# Minibinder variants against a Reichenbachiella response regulator receiver domain-containing protein

The target is a response regulator receiver domain-containing protein from Reichenbachiella.

Target sequence: MKYSCVCIDDDKMFNEILEQYIKRVDFLEFGGAFSNPIEGVMAIDKLKPDILFLDVDMPEISGFTTIDALEHRPIIIMVSSHYEHERELIKAGAAKFVMKPIASPDHLSQIVKEVLAEQEV

Starting binder sequence: NFSEKEFEKIIKEGVKLVKKEGREGIRKAFKKALNYVEKSKMAGKEAIDFLFKFLQEAEKEVKKQ

In silico complex, binder last:
Amino acid sequence: MKYSCVCIDDDKMFNEILEQYIKRVDFLEFGGAFSNPIEGVMAIDKLKPDILFLDVDMPEISGFTTIDALEHRPIIIMVSSHYEHERELIKAGAAKFVMKPIASPDHLSQIVKEVLAEQEV
Amino acid sequence: NFSEKEFEKIIKEGVKLVKKEGREGIRKAFKKALNYVEKSKMAGKEAIDFLFKFLQEAEKEVKKQ
Repeated sequence: MKYSCVCIDDDKMFNEILEQYIKRVDFLEFGGAFSNPIEGVMAIDKLKPDILFLDVDMPEISGFTTIDALEHRPIIIMVSSHYEHERELIKAGAAKFVMKPIASPDHLSQIVKEVLAEQEV
Repeated sequence: NFSEKEFEKIIKEGVKLVKKEGREGIRKAFKKALNYVEKSKMAGKEAIDFLFKFLQEAEKEVKKQ
């Protein structure tokens, strides 16, 4: 069984790197990457991915507001280059907060395994 | 053709819903905006720009609360 993943981040390089990492993790499947949060939200409603990697610090429309626009809510992993109030991120519906960068496919694998273990409880 | 006046009306209705319901209102308001885009057959860049501006106004309203 593979978990489908979507990425929303205005940094296209991060999206490309994360796509390559997802493709190298055997229990993950790449579902799409979007640099515009509107396109991302619309895709999520259609694709219904298992996991969303969502940038906190997108200009003009935040990761928080992007979550609020979702009808279908995947397991949300927030990613950021800056420390945010972790409690506020969890209240917004995120399962986990991760500081950028995600250093490797193995690092990505560990992040997702930790989140999935928490969902079992 | 869509009009600027109609554009503003839909944004105002969405903001009103956010004032009433807070963050939960964003989900409902965005869904209404999506339905408008589909019914009006607004396409491509225009639809994306409209929805983008819509969410920007909704976020501003949430931050006031």

All structures and effects reported here come from computational prediction, not from measurement.

## The contact faces of helices 2 and 3

Step 1 changes binder isoleucine 48 to histidine and glutamate 59 to phenylalanine. This binder is predicted to greatly underperform the reference, meaning the best design so far, here the starting sequence. In the reference, Ile48 rests against target Ile38 and Glu39, while Glu59 hydrogen-bonds to target Ser62 and Thr65. The variant cannot be placed reliably on the target, and neither edit can be blamed individually.

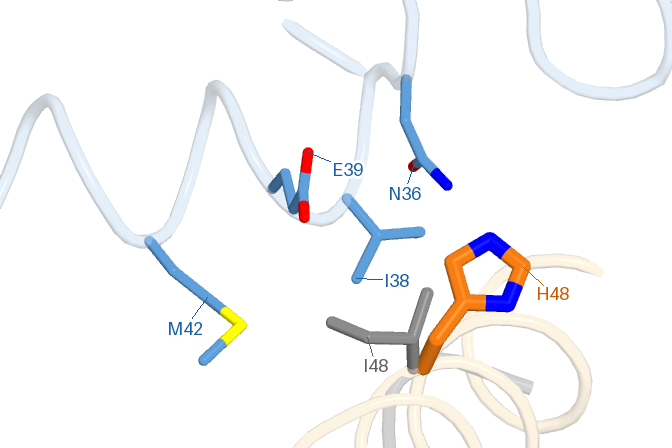
Isoleucine 48 to histidine, with the old side chain in gray, the new one in orange, and target Asn36, Ile38, Glu39 and Met42 in blue. In every panel, a dashed line is a polar contact in that particular model; some don't hold up in repeat predictions, and the text doesn't count them.

In step 2, phenylalanine 30 to tryptophan leaves an equally good binder in the prediction. Phe30, on helix 2, lies against target Ile38, Val41 and Ala69. The larger indole loses Val41 but donates a hydrogen bond to the backbone of Ala69. Nearby, binder Arg27 gains a salt bridge and Lys31 loses one, so the changes may cancel. The reference stays.

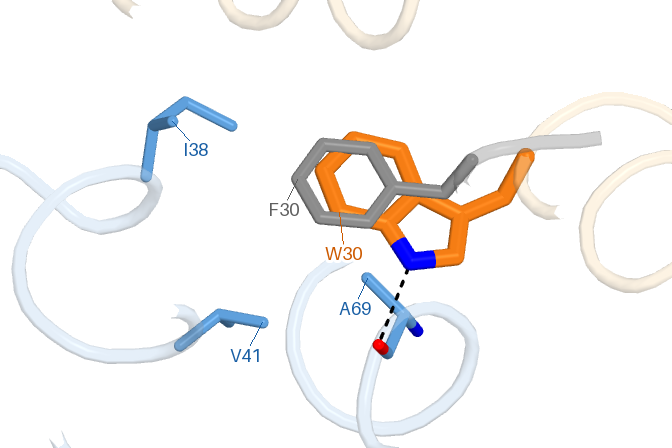
Phenylalanine 30 to tryptophan, beside target Ile38, Val41 and Ala69.

Step 3 changes arginine 23 to tyrosine and isoleucine 48 to tyrosine, and predicted binding deteriorates sharply. The edits remove the charge that pairs with target Asp68 and enlarge the side chain facing target Ile38 and Glu39. Either could be harmful, but no dependable bound arrangement emerges to show how. Both are dropped.

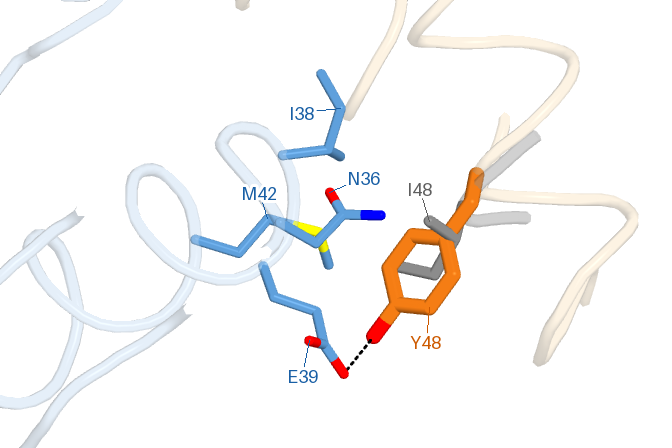
Isoleucine 48 to tyrosine, with target Asn36, Ile38, Glu39 and Met42.

For step 4, leucine 34 to lysine, computed binding is likely better than that of the reference. Leu34, on helix 2, touches only target Met42. Lysine preserves that contact and adds salt bridges to target Asp45 and Glu71, while binder Lys31 gives up its bridge to Glu71. A hydrocarbon stem with a positive tip appears to suit a nonpolar spot bordered by acids. Lys34 is carried forward.

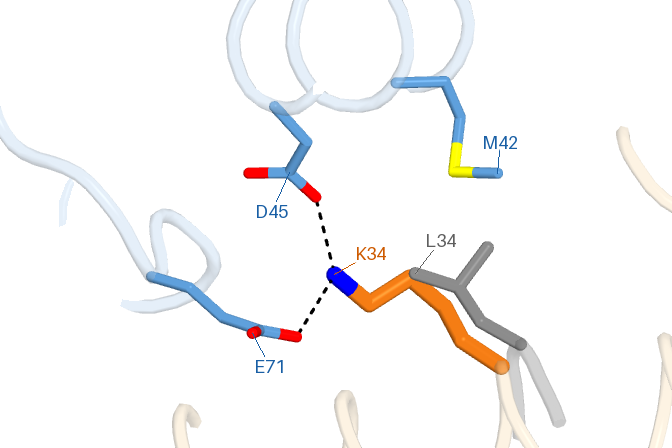
Leucine 34 to lysine, near target Met42, Asp45 and Glu71.

Step 5 changes leucine 55 to alanine, and in comparison to the reference the binder shows essentially no change in predicted affinity. Leu55, on helix 3, reaches target Ile38, Ile61, Thr65 and Ala69, whereas alanine reaches only Ile61. New contacts may compensate: binder Leu51 meets target Met42, and binder Lys34 hydrogen-bonds to the backbone of target Ala69, though it loses its bridge to Glu71. The reference keeps Leu55.

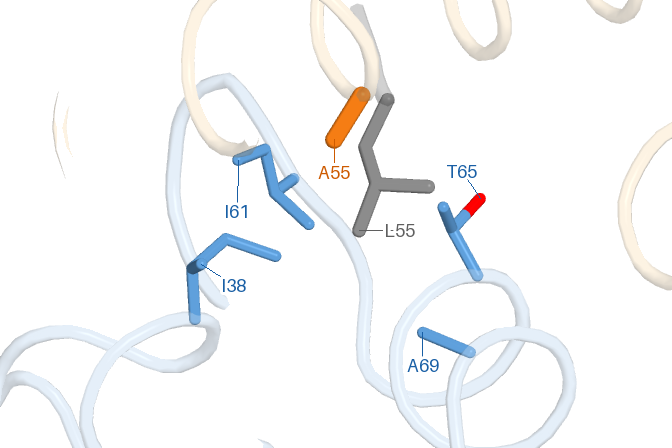
Leucine 55 to alanine, facing target Ile38, Ile61, Thr65 and Ala69.

## Charged side chains at the interface

In step 6, the binder with lysine 34 changed to asparagine is predicted to underperform the reference. Asn34 makes no lasting contact, so the packing against target Met42 and the salt bridges to Asp45 and Glu71 disappear. Polarity alone seems insufficient here, probably because asparagine lacks both reach and charge. Lys34 stays.

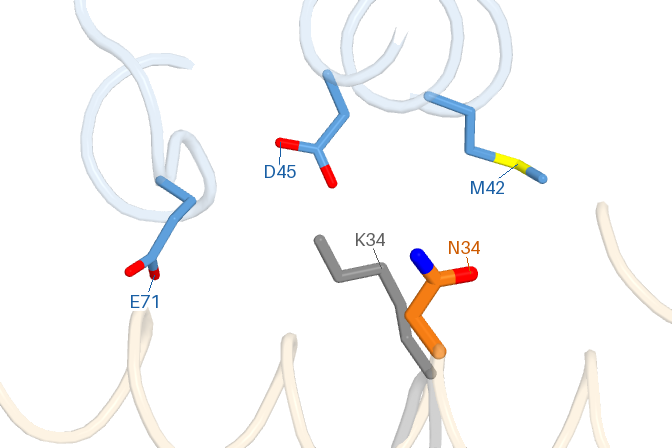
Lysine 34 to asparagine, with target Met42, Asp45 and Glu71.

In step 7, glutamate 59 to phenylalanine leaves a far weaker binder by prediction. Glu59 hydrogen-bonds to the backbone of target Ser62 and the side chains of Ser62 and Thr65. The phenyl ring merely leans on Thr65, and the loss of those bonds is the likely cost. This edit, which is dropped, could by itself account for the result of step 1.

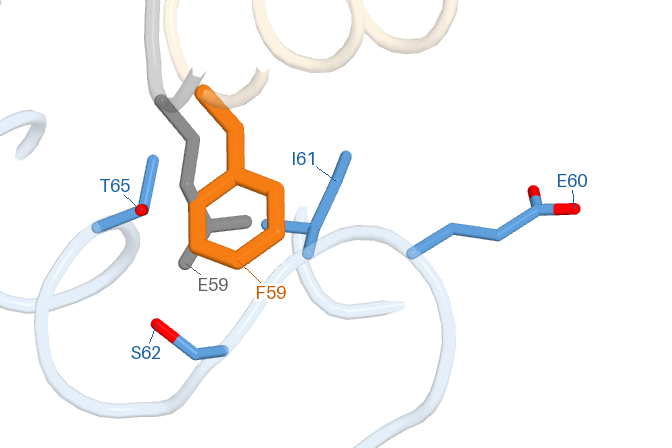
Glutamate 59 to phenylalanine, beside target Glu60, Ile61, Ser62 and Thr65.

Step 8 changes arginine 23 to tyrosine alone, and modelled binding deteriorates. Tyr23 still lies against target Asp68 but cannot form the salt bridge, which suggests that the charge matters beyond simple contact. The loss is smaller than in step 3, although that variant also carried Tyr48 and came from an earlier reference. Arg23 is retained.

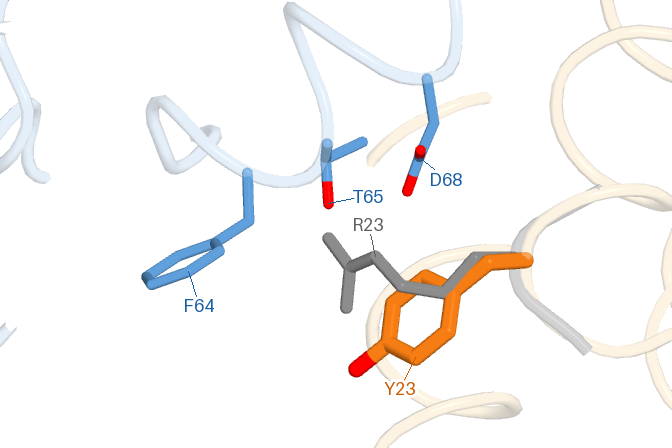
Arginine 23 to tyrosine, near target Phe64, Thr65 and Asp68.

## Packing around target Ile38, Ile61 and Asp68

Step 9 combines lysine 34 to leucine with phenylalanine 52 to leucine, and computed binding is likely equal to that of the reference. Leu34 only grazes target Met42 and Asp45 and forms no salt bridges, while binder Lys31 recovers its bridge to target Glu71. On helix 3, Leu52 keeps the contacts of Phe52 with target Ile38, Glu60 and Ile61 but loses Pro37. The edits could be individually neutral or could offset each other, and the pair is not adopted.

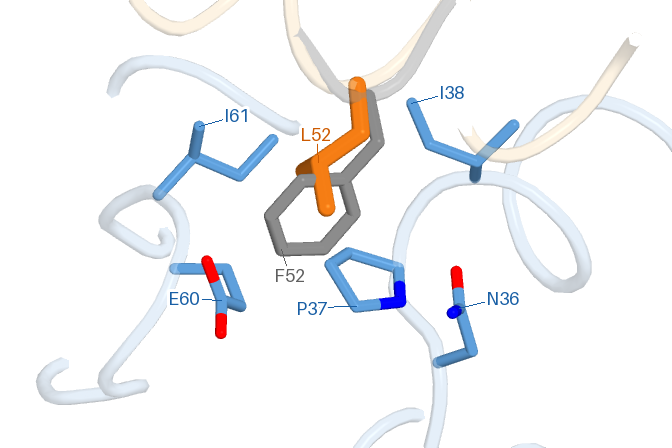
Phenylalanine 52 to leucine, with target Pro37, Ile38, Glu60 and Ile61.

Step 10 changes phenylalanine 52 to leucine alone, and compared with the reference the binder shows a gain in predicted affinity. Leu52 again gives up target Pro37, and binder Gln56 exchanges its packing against target Glu60 and Ile61 for a hydrogen bond to the Glu60 backbone. The smaller side chain may let helix 3 sit more favorably against this loop. Leu52 is carried forward, and the result implies that losing Lys34 masked its benefit in step 9.

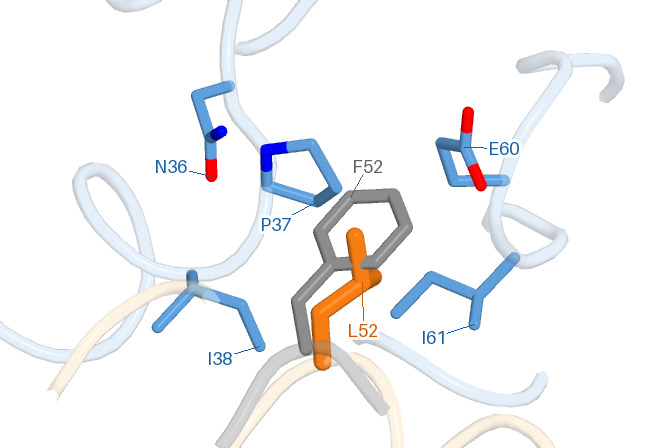
Phenylalanine 52 to leucine, among target Asn36, Pro37, Ile38, Glu60 and Ile61.

In step 11, the binder with isoleucine 26 changed to valine and alanine 29 to glycine is predicted to outbind the reference. Both positions lie on helix 2. Val26 touches target Asp68 just as Ile26 does, and position 29 has no persistent target contact in either form. The contacts do not explain the gain, and both edits enter the reference without separate credit.

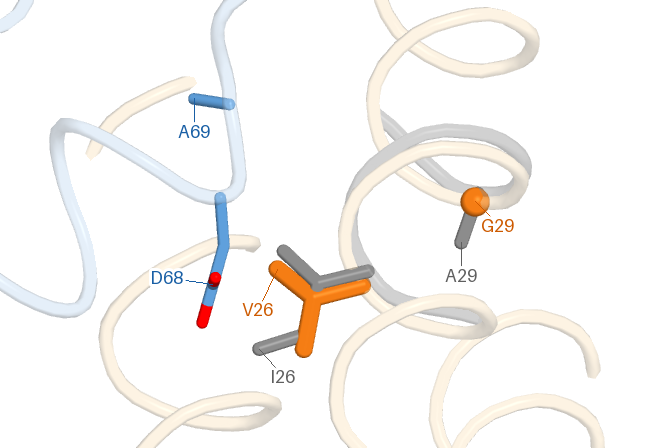
Isoleucine 26 to valine and alanine 29 to glycine, with target Asp68 and Ala69.

Step 12 changes valine 26 to methionine, leucine 55 to arginine and glutamine 56 to aspartate, which leaves a much weaker predicted binder. No trustworthy complex results, so only the old contacts offer clues. Arg55 would bring a charge into the largely nonpolar patch of target Ile38, Ile61, Thr65 and Ala69. Asp56 might repel target Glu60, and Met26 might crowd target Asp68. These possibilities cannot be separated, and all three edits are dropped.

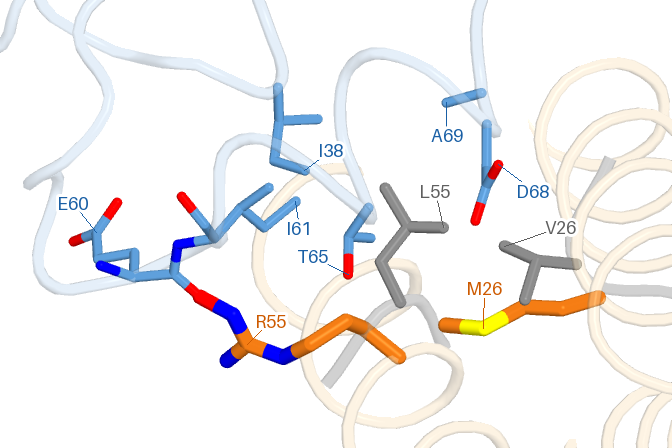
Leucine 55 to arginine and valine 26 to methionine, with target Ile38, Glu60, Ile61, Thr65, Asp68 and Ala69.

## Helix 1 and the polar edges of the interface

After step 13, isoleucine 10 to valine, predicted binding remains comparable. Position 10 lies on helix 1 of the binder, and neither side chain holds a contact with the target. Shortening it by one carbon appears to matter little to the interface, and the reference is unchanged.

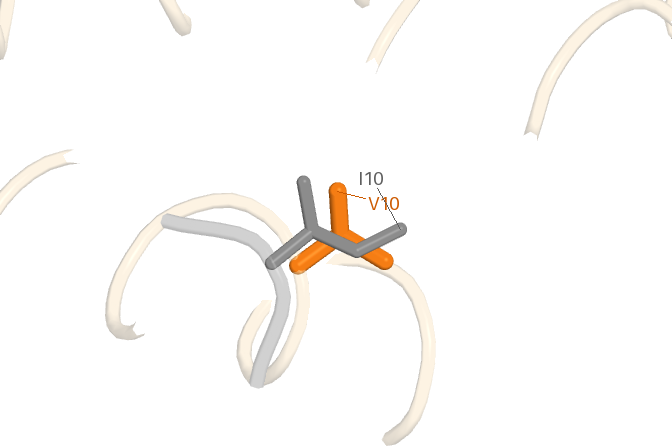
Isoleucine 10 to valine, with no target residue close enough to be drawn.

For step 14, isoleucine 48 to histidine with glutamate 59 to glutamine, computed binding is likely on a par with that of the reference. His48 keeps target Ile38, loses Glu39 and gains a hydrogen bond to Asn36. Gln59 preserves the hydrogen bonds to target Ser62 and Thr65, suggesting that they do not require a negative charge. Elsewhere, binder Phe30 and Leu55 lose touch with target Ile38, and binder Gln56 loses its bond to target Glu60. The pair is not adopted.

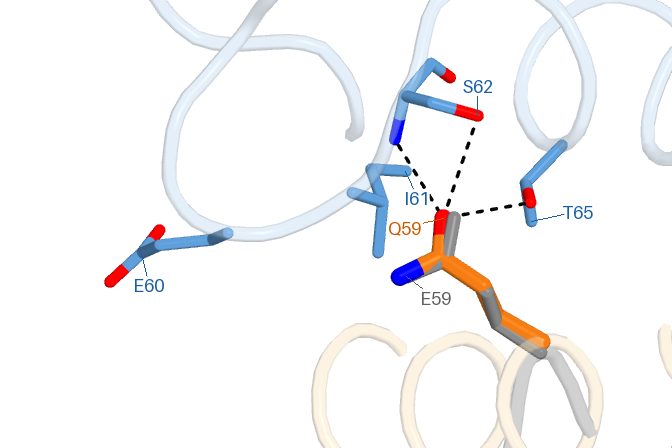
Glutamate 59 to glutamine, beside target Glu60, Ile61, Ser62 and Thr65.

Step 15 changes glutamate 59 to lysine, and relative to the reference the binder shows a loss of predicted affinity. Lys59 touches target Thr65 but forms none of the hydrogen bonds to Ser62 or Thr65. Glutamate and glutamine can accept such bonds, while lysine and phenylalanine cannot, so an acceptor is probably what this site needs. Glu59 stays.

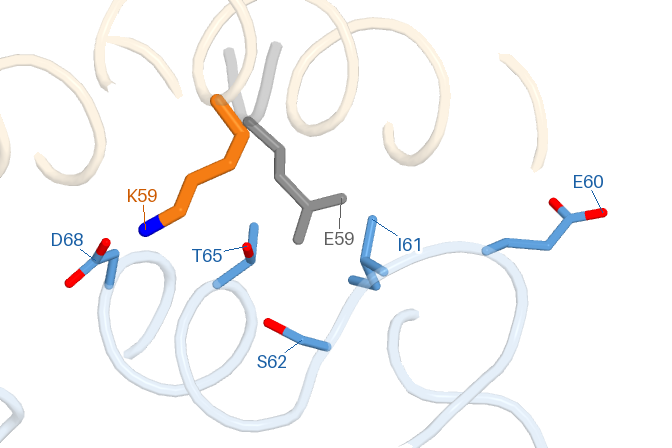
Glutamate 59 to lysine, with target Glu60, Ile61, Ser62, Thr65 and Asp68.

In step 16, the binder with lysine 34 changed to arginine is expected to match the reference. In the current reference, Lys34 lies against target Met42 and pairs with Asp45. Arginine retains that salt bridge and shifts its packing from Met42 to Asp45. Either long, positive side chain seems adequate, and Lys34 remains.

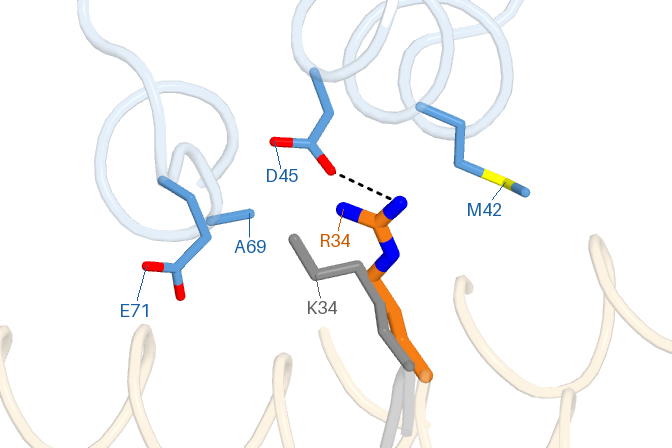
Lysine 34 to arginine, near target Met42, Asp45, Ala69 and Glu71.

Step 17 changes phenylalanine 7 to glutamine, isoleucine 10 to valine and isoleucine 48 to histidine, and predicted binding improves. Neither helix 1 position makes a stable target contact before or after. His48 again trades target Glu39 for a hydrogen bond to Asn36 while keeping Ile38. Among other shifts, binder Arg23 gains a bond to the backbone of target Ala92, and binder Phe30 and Leu55 lose target Ile38. Val10 alone and His48 with Gln59 each made little difference, and Gln7 is never tested alone, so no single edit can take the credit. All three are carried forward.

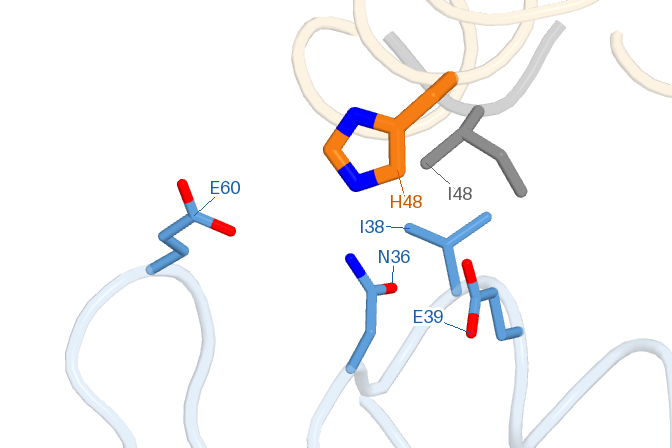
Isoleucine 48 to histidine, with target Asn36, Ile38, Glu39 and Glu60.

For step 18, valine 26 to isoleucine with glutamine 56 to phenylalanine, computed binding is likely worse than that of the reference. Position 26 contacts target Asp68 either way. Phe56 only brushes target Glu60 and Ile61 and cannot replace the hydrogen bond from Gln56 to the Glu60 backbone. That loss is a plausible cause, but the partial reversal of step 11 may also contribute. Neither edit is kept.

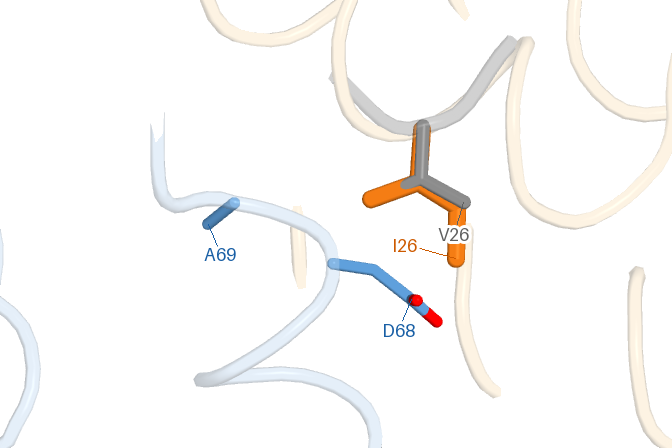
Valine 26 to isoleucine, beside target Asp68 and Ala69.

## The interface as a whole

The design from step 17 ranks highest, with a confidently modelled interface and predicted binding far better than that of the starting sequence. It differs from the start in carrying Gln7, Val10, Val26, Gly29, Lys34, His48 and Leu52.

Final binder sequence: NFSEKEQEKVIKEGVKLVKKEGREGVRKGFKKAKNYVEKSKMAGKEAHDFLLKFLQEAEKEVKKQ

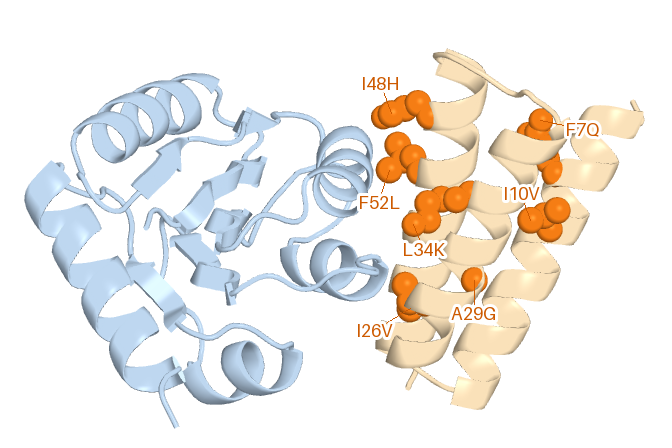
The final complex, with the target in pale blue, the binder in pale orange and the side chains that differ from the start as orange spheres.

The predictions favor a nonpolar center flanked by specific polar contacts. Binder Phe30, Leu51, Leu52 and Leu55 together cover target Ile38, Val41, Ile61 and Ala69. Extra bulk brings no evident benefit there: leucine is preferred to phenylalanine at position 52, and both tryptophan at 30 and alanine at 55 are roughly neutral.

On helix 2, the predictions favor long, positive side chains facing the target's acids, with arginine at 23 for Asp68 and lysine or arginine at 34 for Asp45. On helix 3, they favor a hydrogen-bond acceptor at 59, glutamate or probably glutamine, for target Ser62 and Thr65. Binder His48 and Gln56 add bonds to target Asn36 and the Glu60 backbone, although their value, like that of Val26 and Gly29, rests on combined edits.

The predictions argue against removing the positive charge at binder position 23 or 34, and against side chains at 59 that cannot accept hydrogen bonds. Arginine at 55, tyrosine at 48, methionine at 26, and aspartate or phenylalanine at 56 warrant caution, since each appears only alongside other edits in a variant predicted to bind more weakly.